The target is Fic, the filamentation induced by cAMP protein, from Pseudomonadota.

Target sequence: MLYMLDAVEKTAAEGITTIQDINSLLLDYKHCIRAKHKFYSQDLINNLFSYPYTKIEFVQHDLKVSRLTATRYLDVLAEDGLLVKRKFGRSNHYINEPLFRILTGEPPPTGE

Starting binder sequence: SSSIREKMFDLLYKLIDAAKKKDEKKAKETLKELEKVAEEAGGKLAVRMVAYGKAISDNILNDN

Structure prediction before any mutation:
């Protein structure tokens, strides 16, 4: 009985820790972007956290902006250190590295 | 294995999409389905996927 209770407690702690880490990261990203950039929006935050990576096309769709504007936003956030730009195949991916690590426990792939 | 993992990823993306569309009913139904599949899969990755889906969908649905 004690062994089964210990296993259940360990699993519950993993889920709680993951939720807490993501919520802390969300808050950190909101504060960092809002403090530095007029282009901050909740749609941008939702885009950056809906997958462990984003792309220019995703930002264009979610924020309803031009490709040039979406590229500018993502490159600025990469310069800030909030995203890591990596090339996979023919397209650039902008990786939310802390989020990727929280979900998978590993660093993101390096790409090409 | 790969079939149940693929199903969990599909459900996760469906959950987040429903949240983006502000469809709370579909999001709640999809989260319950994800939790059920994750319980069958087991392991730390499954636990983290459910936690991620819940945290992100709640953030999207509750942003003011």
């Amino acid at each position: 009985m004690l062994y089964m209770l210990d296993a259940v407690e360990k699993t519950a702690a993993e889920g709680i820790t993951t939720i807490q880490d993501i919520n802390s990261l969300l808050l950190d990203y909101k504060h960092c972007i809002r403090a530095k950039h007029k282009f901050y929006s909740q749609d941008l935050i939702n885009n950056l956290f809906s997958y462990p990576y984003t792309k220019i096309e995703f930002v264009q769709h979610d924020l309803k902006v031009s490709r040039l504007t979406a590229t500018r936003y993502l490159d600025v956030l990469a310069e800030d250190g909030l995203l890591v730009k990596r090339k996979f195949g023919r397209s650039n991916h902008y990786i939310n590295e802390p989020l990727f690590r929280i979900l998978t426990g590993e660093p993101p792939p390096t790409g090409e | 294995s790969s079939s149940i993992r693929e199903k969990m990823f599909d459900l996760l993306y469906k959950l987040i999409d429903a949240a983006k569309k502000k469809d709370e009913k579909k999001a709640k139904e999809t989260l319950k389905e994800l939790e059920k599949v994750a319980e069958e899969a087991g392991g730390k990755l499954a636990v983290r996927m459910v936690a991620y889906g819940k945290a992100i969908s709640d953030n999207i649905l509750n942003d003011n």

All structures and effects described here come from comparing computed models, and none was measured.

## Step 1: I16L

Following the mutation of I to L at position 16, the complex showed severely impaired predicted binding. I16, in the binder's first helix, had rested against S50 in a target loop. With leucine, the model could no longer place the binder reliably. The two side chains are the same size but branch at different points, so shape may matter here. The starting design remained the incumbent, the best design so far.

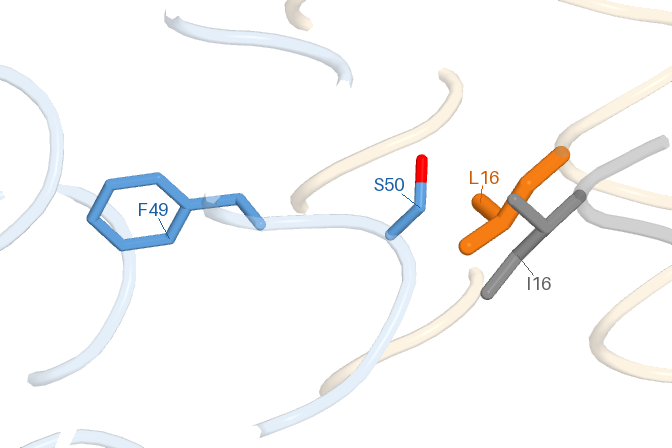
I16L near target F49 and S50, with the old side chain in gray, the new one in orange and target residues in blue. Here and below, any dashes link polar atoms that lie close in one sampled model; only those that persist from model to model count as bonds in the text.

## Step 2: A51Q

Per the model, A to Q at position 51 probably lowered affinity sharply. A51, in the binder's third helix, had nestled against G15, T18 and I19 on a target helix. The glutamine variant gave no dependable complex and was dropped. Alanine lets helices approach closely, and a longer, polar side chain plausibly had no room.

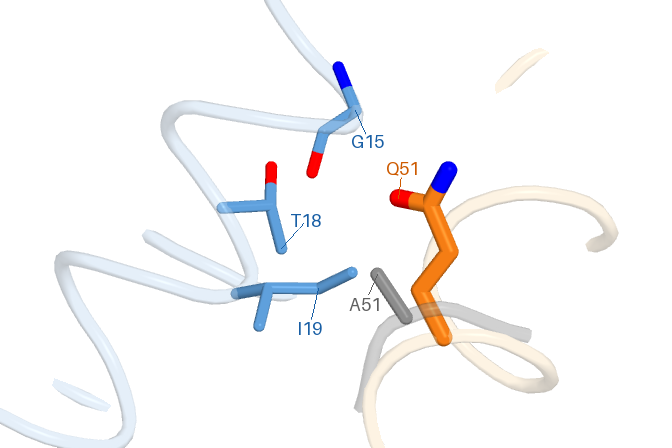
A51Q with target G15, T18 and I19.

## Step 3: I60M

Relative to the incumbent, a binder with I to M at position 60 was predicted to bind better. Both side chains, late in the third helix, leaned on target N46, while binder N59 lost its hydrogen bond to that residue. Flexible methionine may fit the surface more comfortably, though the contacts do not explain the gain. M60 was carried forward.

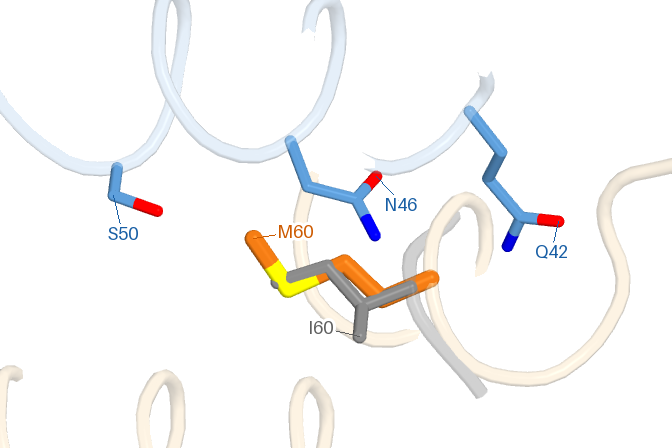
I60M with target Q42, N46 and S50.

## Step 4: N59V

Following N to V at position 59, modelled binding was much weaker. Binder N59 had lain against target L26 and hydrogen-bonded to target K30. Valine left the model without a trustworthy docking. Its short, branched side chain cannot make that bond and may have offered too little in exchange, so N59 stayed.

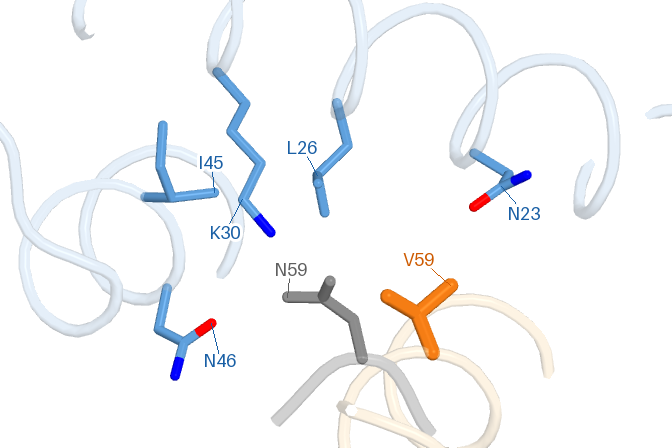
N59V with target N23, L26, K30, I45 and N46.

## Step 5: A55V

The model suggested that A to V at position 55 boosted affinity. In the middle of the third helix, alanine had touched target I22, and valine reached target I19 as well. The extra methyl groups likely filled spare room on this hydrophobic patch. Binder N59 also regained its hydrogen bond to target N46, while binder A51 lost touch with target G15. This design became the incumbent.

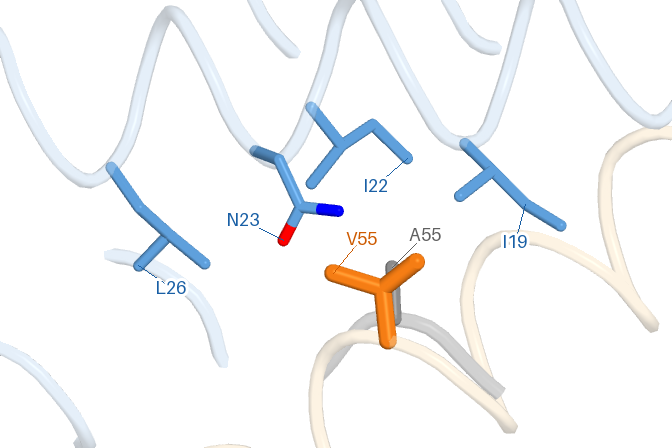
A55V with target I19, I22, N23 and L26.

## Step 6: K44S and V47I

Compared with the incumbent, a design combining K to S at position 44 and V to I at position 47 was expected to bind far worse. Both sit early in the third helix and had pressed against target E14. Serine hydrogen-bonded to E14, and isoleucine added contact with target T11, but binder M49 came away from target L103. The larger isoleucine may have shifted the helix, though this step cannot separate the two mutations. Neither was kept.

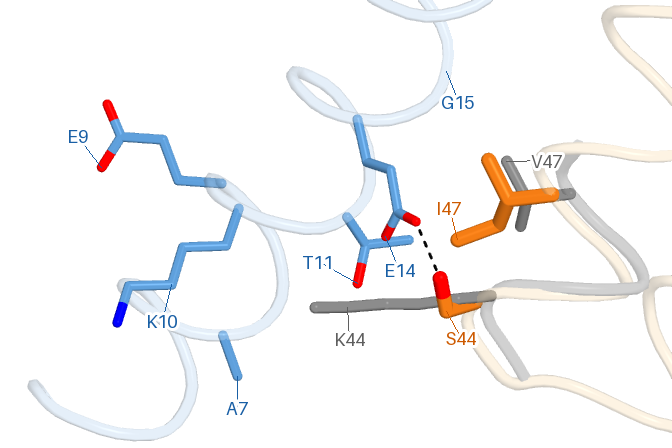
K44S and V47I with target A7, E9, K10, T11, E14 and G15.

## Step 7: L45I and M60I

After L to I at position 45 and M to I at position 60, the complex showed impaired binding in the prediction. Binder residue 45 had only grazed target L103, and as isoleucine it brushed L103 and T104. Residue 60 stayed on target N46, while binder R48 lost its hydrogen bond to the backbone of target L103. Undoing step 3 may account for some of the decline, but L45I could also have contributed. The incumbent stood.

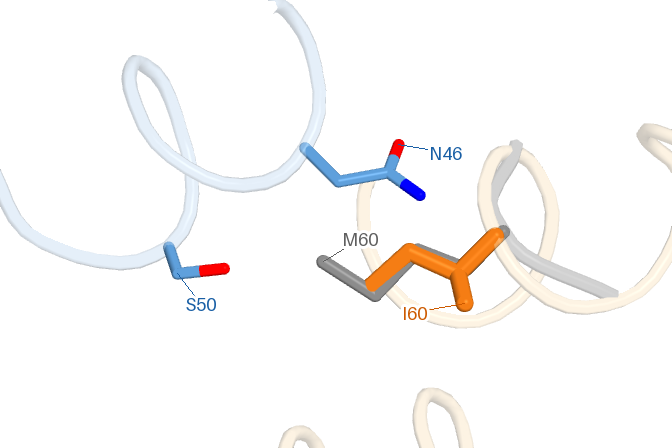
M60I with target N46 and S50.

## Step 8: Y13L and A51V

According to the model, Y to L at position 13 together with A to V at position 51 probably cut affinity greatly. Y13, in the binder's first helix, had lain against target Y51, and binder A51 against target T18 and I19. No reliable complex emerged, and both mutations were discarded. Crowding at position 51 would agree with step 2, but losing the aromatic pairing could also have been responsible.

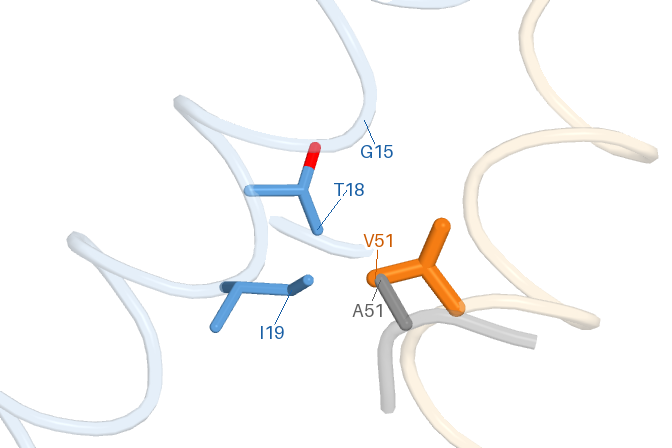
A51V with target G15, T18 and I19.

## Step 9: D63I

Against the incumbent, D to I at position 63 gave much poorer predicted binding. D63, in the binder's tail, had formed a salt bridge with target K30 and touched target Q42. Isoleucine found no lasting partner. Binder M60 gained contact with target S50, but binder M49 left target L103. The tail probably needed its negative charge to hold this polar patch, and D63 stayed.

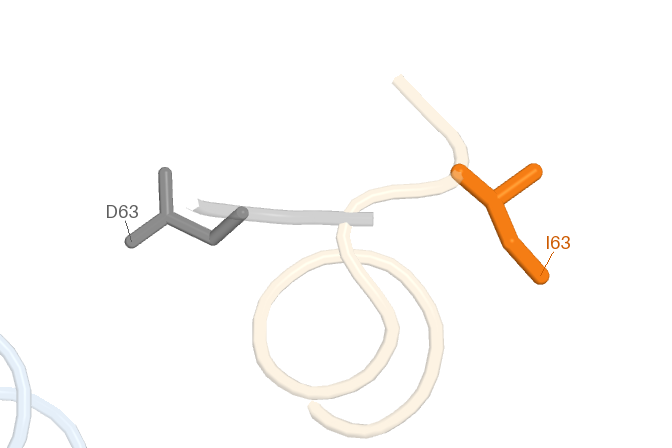
D63I, with the old binder laid onto the new pose and no target residue near enough to draw.

## Step 10: D63L

Following D to L at position 63, computed binding was impaired. Leucine likewise gave up the salt bridge to target K30 and the contact with target Q42, and binder M49 again parted from target L103. The decline was smaller than with isoleucine, for reasons the contacts leave unclear. Both results suggest that a hydrophobic side chain is a poor substitute for this aspartate, which was retained.

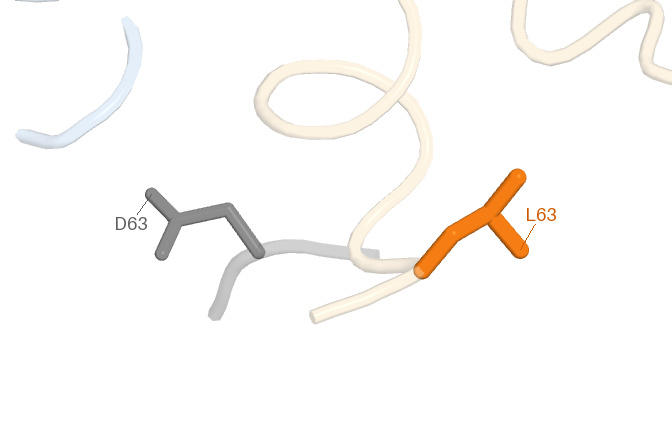
D63L, with the old binder overlaid on the new pose and no target residue within drawing range.

## Step 11: K44S and I56V

Per the model, K to S at position 44 with I to V at position 56 probably raised affinity. Serine again hydrogen-bonded to target E14. Binder I56 had touched target L26 and F49, and valine kept only F49. Meanwhile binder V55 reached target N23, and binder M60 reached target S50. Smaller side chains may have let the third helix settle closer, though neither mutation can be credited alone.

Both joined the incumbent. Since serine was acceptable here, V47I became the likelier cause of the loss in step 6.

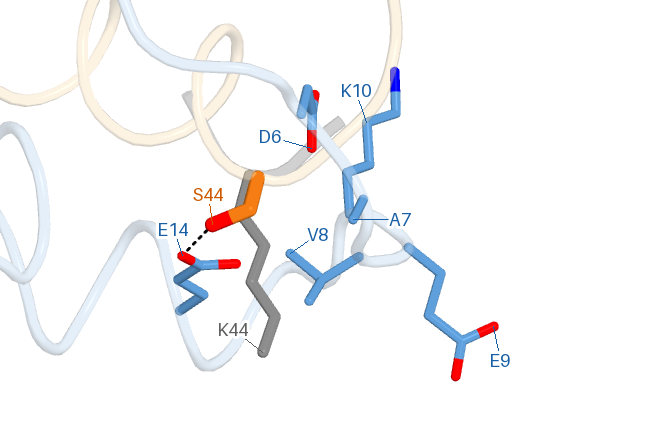
K44S with target D6, A7, V8, E9, K10 and E14.

## Step 12: N59F

Relative to the incumbent, the variant with N to F at position 59 was predicted to bind more tightly. By then, asparagine was only resting on target L26. Phenylalanine spanned target L26 and I45, a hydrophobic surface well suited to its ring.

The backbones of binder F59, M60 and N62 now hydrogen-bonded to target Q42, and binder N64 gained a backbone hydrogen bond with target Y40, although binder V56 eased off target F49. The ring may have anchored the end of the helix and so positioned the tail. F59 was carried forward.

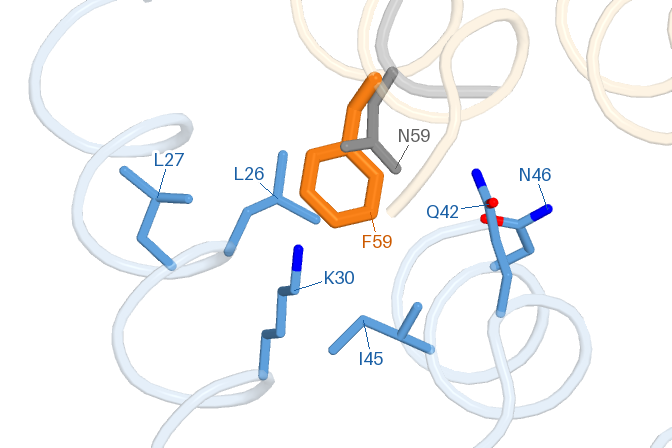
N59F with target L26, L27, K30, Q42, I45 and N46.

## Step 13: N64T

With N to T at position 64, the complex showed greatly impaired predicted binding. N64, the binder's last residue, had made backbone hydrogen bonds with target K30, Y40 and Q42, plus a side-chain bond to K30. Threonine made no persistent contact, and binder residues 59, 60 and 62 lost their backbone bonds to target Q42. New contacts, including a hydrogen bond from binder K20 to target S50, did not compensate. Asparagine's amide probably helped pin the tail, and it was kept.

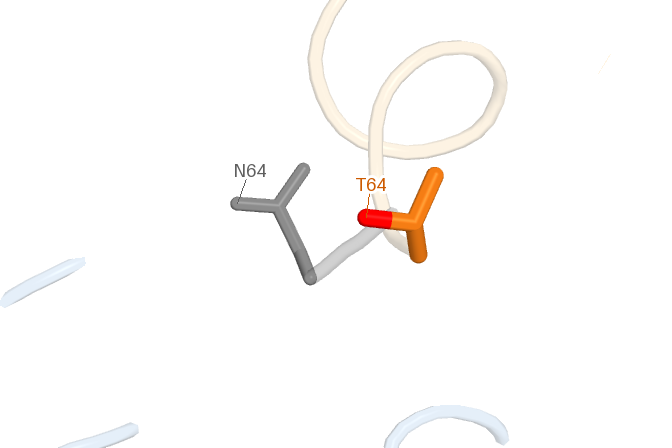
N64T, with the old binder superimposed on the new pose and no target residue close enough to show.

## Step 14: V56W

In the model, V to W at position 56 probably reduced affinity steeply. Binder V56 had only skimmed target I22, L26 and F49, which might suggest a pocket to fill. Yet tryptophan yielded no credible arrangement of the complex. Any gap there was likely too small for its rigid double ring, and V56 remained.

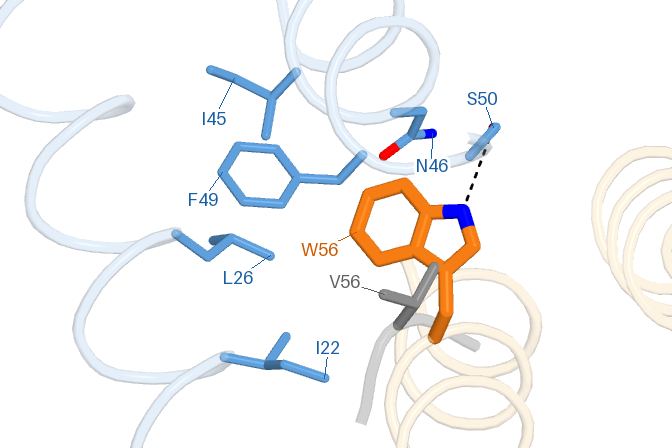
V56W with target I22, L26, I45, N46, F49 and S50.

## Step 15: A51K

Next to the incumbent, a binder with A to K at position 51 was expected to bind far more weakly. Alanine had sat snugly against target T18 and I19, and with lysine the model found no convincing pose. Every larger residue tried here had met the same result, though valine came with a second mutation. Lack of space is the simplest explanation. A51 stayed.

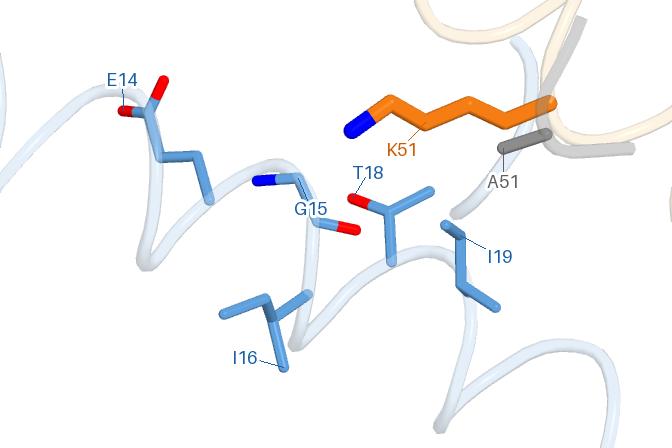
A51K with target E14, G15, I16, T18 and I19.

## Step 16: F59Y

Following F to Y at position 59, modelled binding deteriorated badly. Tyrosine kept the contacts with target L26 and I45 and the backbone bond to target Q42, and also pressed against Q42. Binder V56 returned to target F49, but binder N64 lost its backbone bond with target Y40. The added hydroxyl may have nudged the tail aside, though these modest changes hardly explain so large a drop. F59 was retained.

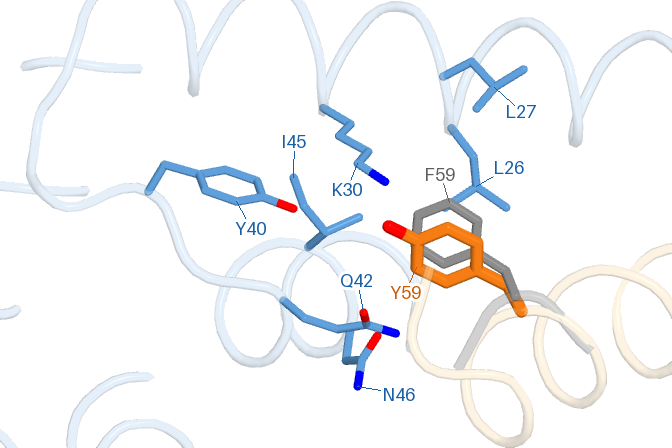
F59Y with target L26, L27, K30, Y40, Q42, I45 and N46.

## Step 17: K22H

The model indicated that K to H at position 22 probably lowered affinity. K22, in a binder loop, had made only glancing contact with target Q42, and histidine had no consistent partner. Binder V56 regained target F49, but the backbone bonds from binder residues 59, 60 and 62 to target Q42 disappeared. Lysine may have supported that arrangement indirectly. The incumbent was unchanged.

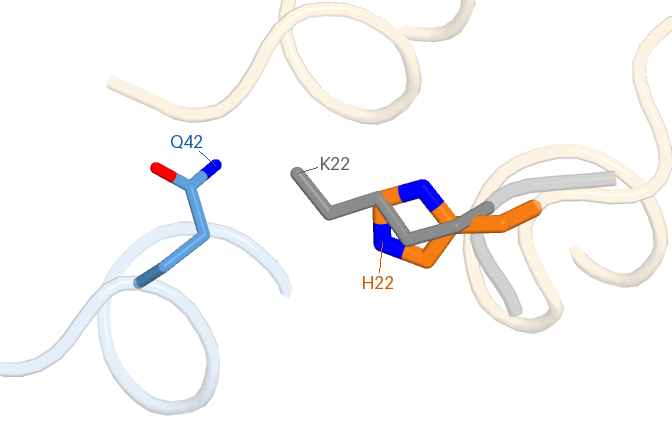
K22H with target Q42.

## Step 18: F59M

Relative to the incumbent, F to M at position 59 led to far worse predicted binding. Methionine still covered target L26 and I45 and added target N46. However, binder residues 59, 60 and 62 lost their backbone bonds to target Q42, and binder V55 left target N23. Binder K20 and V56 regained target S50 and F49, respectively, but that was not enough. A flexible chain probably could not hold the helix end as the ring had, and the mutation was dropped.

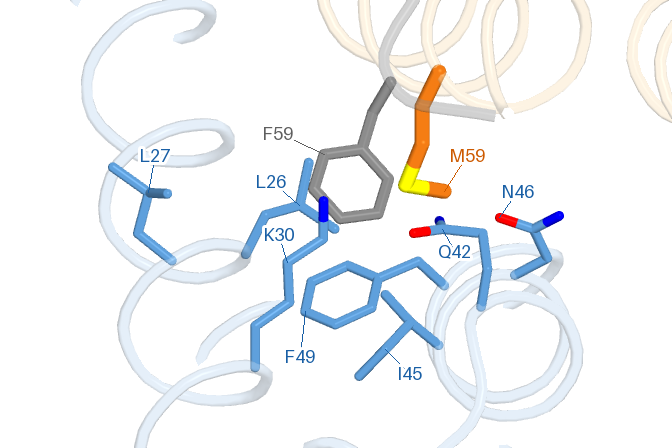
F59M with target L26, L27, K30, Q42, I45, N46 and F49.

## What this target wants

The best design was the one from step 12, carrying K44S, A55V, I56V, N59F and I60M. It was predicted to bind far better than the starting design, with a confidently modelled interface.

Final binder sequence: SSSIREKMFDLLYKLIDAAKKKDEKKAKETLKELEKVAEEAGGSLAVRMVAYGKVVSDFMLNDN

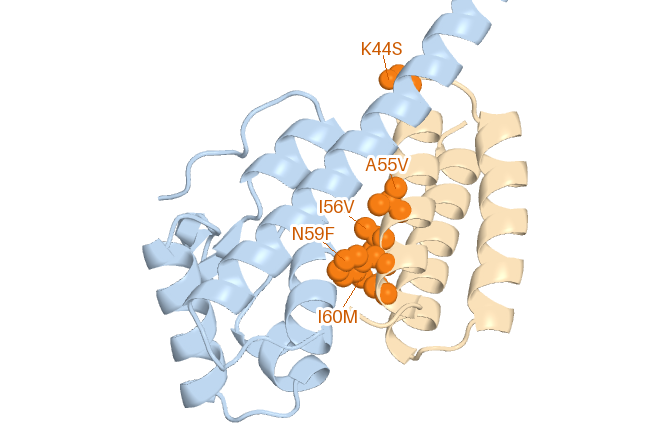
The final complex, with the target in pale blue, the binder in pale orange and side chains that differ from the start as orange spheres.

The predictions favor a closely fitted third helix with side chains sized to each site. That means alanine at binder position 51 against target T18 and I19, valine at 55 against I19, I22 and N23, and methionine at 60 against N46. Position 59 did best with phenylalanine over target L26 and I45. Serine at 44 and valine at 56 were favored as a pair, with valine retained at 47.

Binder R48 and Y52 were never varied but made extensive contacts. R48 formed a salt bridge with target E14 and bonded to the backbone of L103, while Y52 lay on target I22, L99 and L103 and bonded to the backbone of F49 through Y51. From the first helix, binder Y13 and I16 met target Y51 and S50, and binder K20 paired with target D62.

The models also favor a polar tail, with binder N64 at target K30, Y40 and Q42, and backbone hydrogen bonds to Q42. Aspartate at 63 beat both hydrophobic replacements before F59 arrived. The predictions argue against larger residues at binder position 51, tryptophan at 56, and valine, tyrosine or methionine at 59, as well as leucine at 16, histidine at 22 and threonine at 64.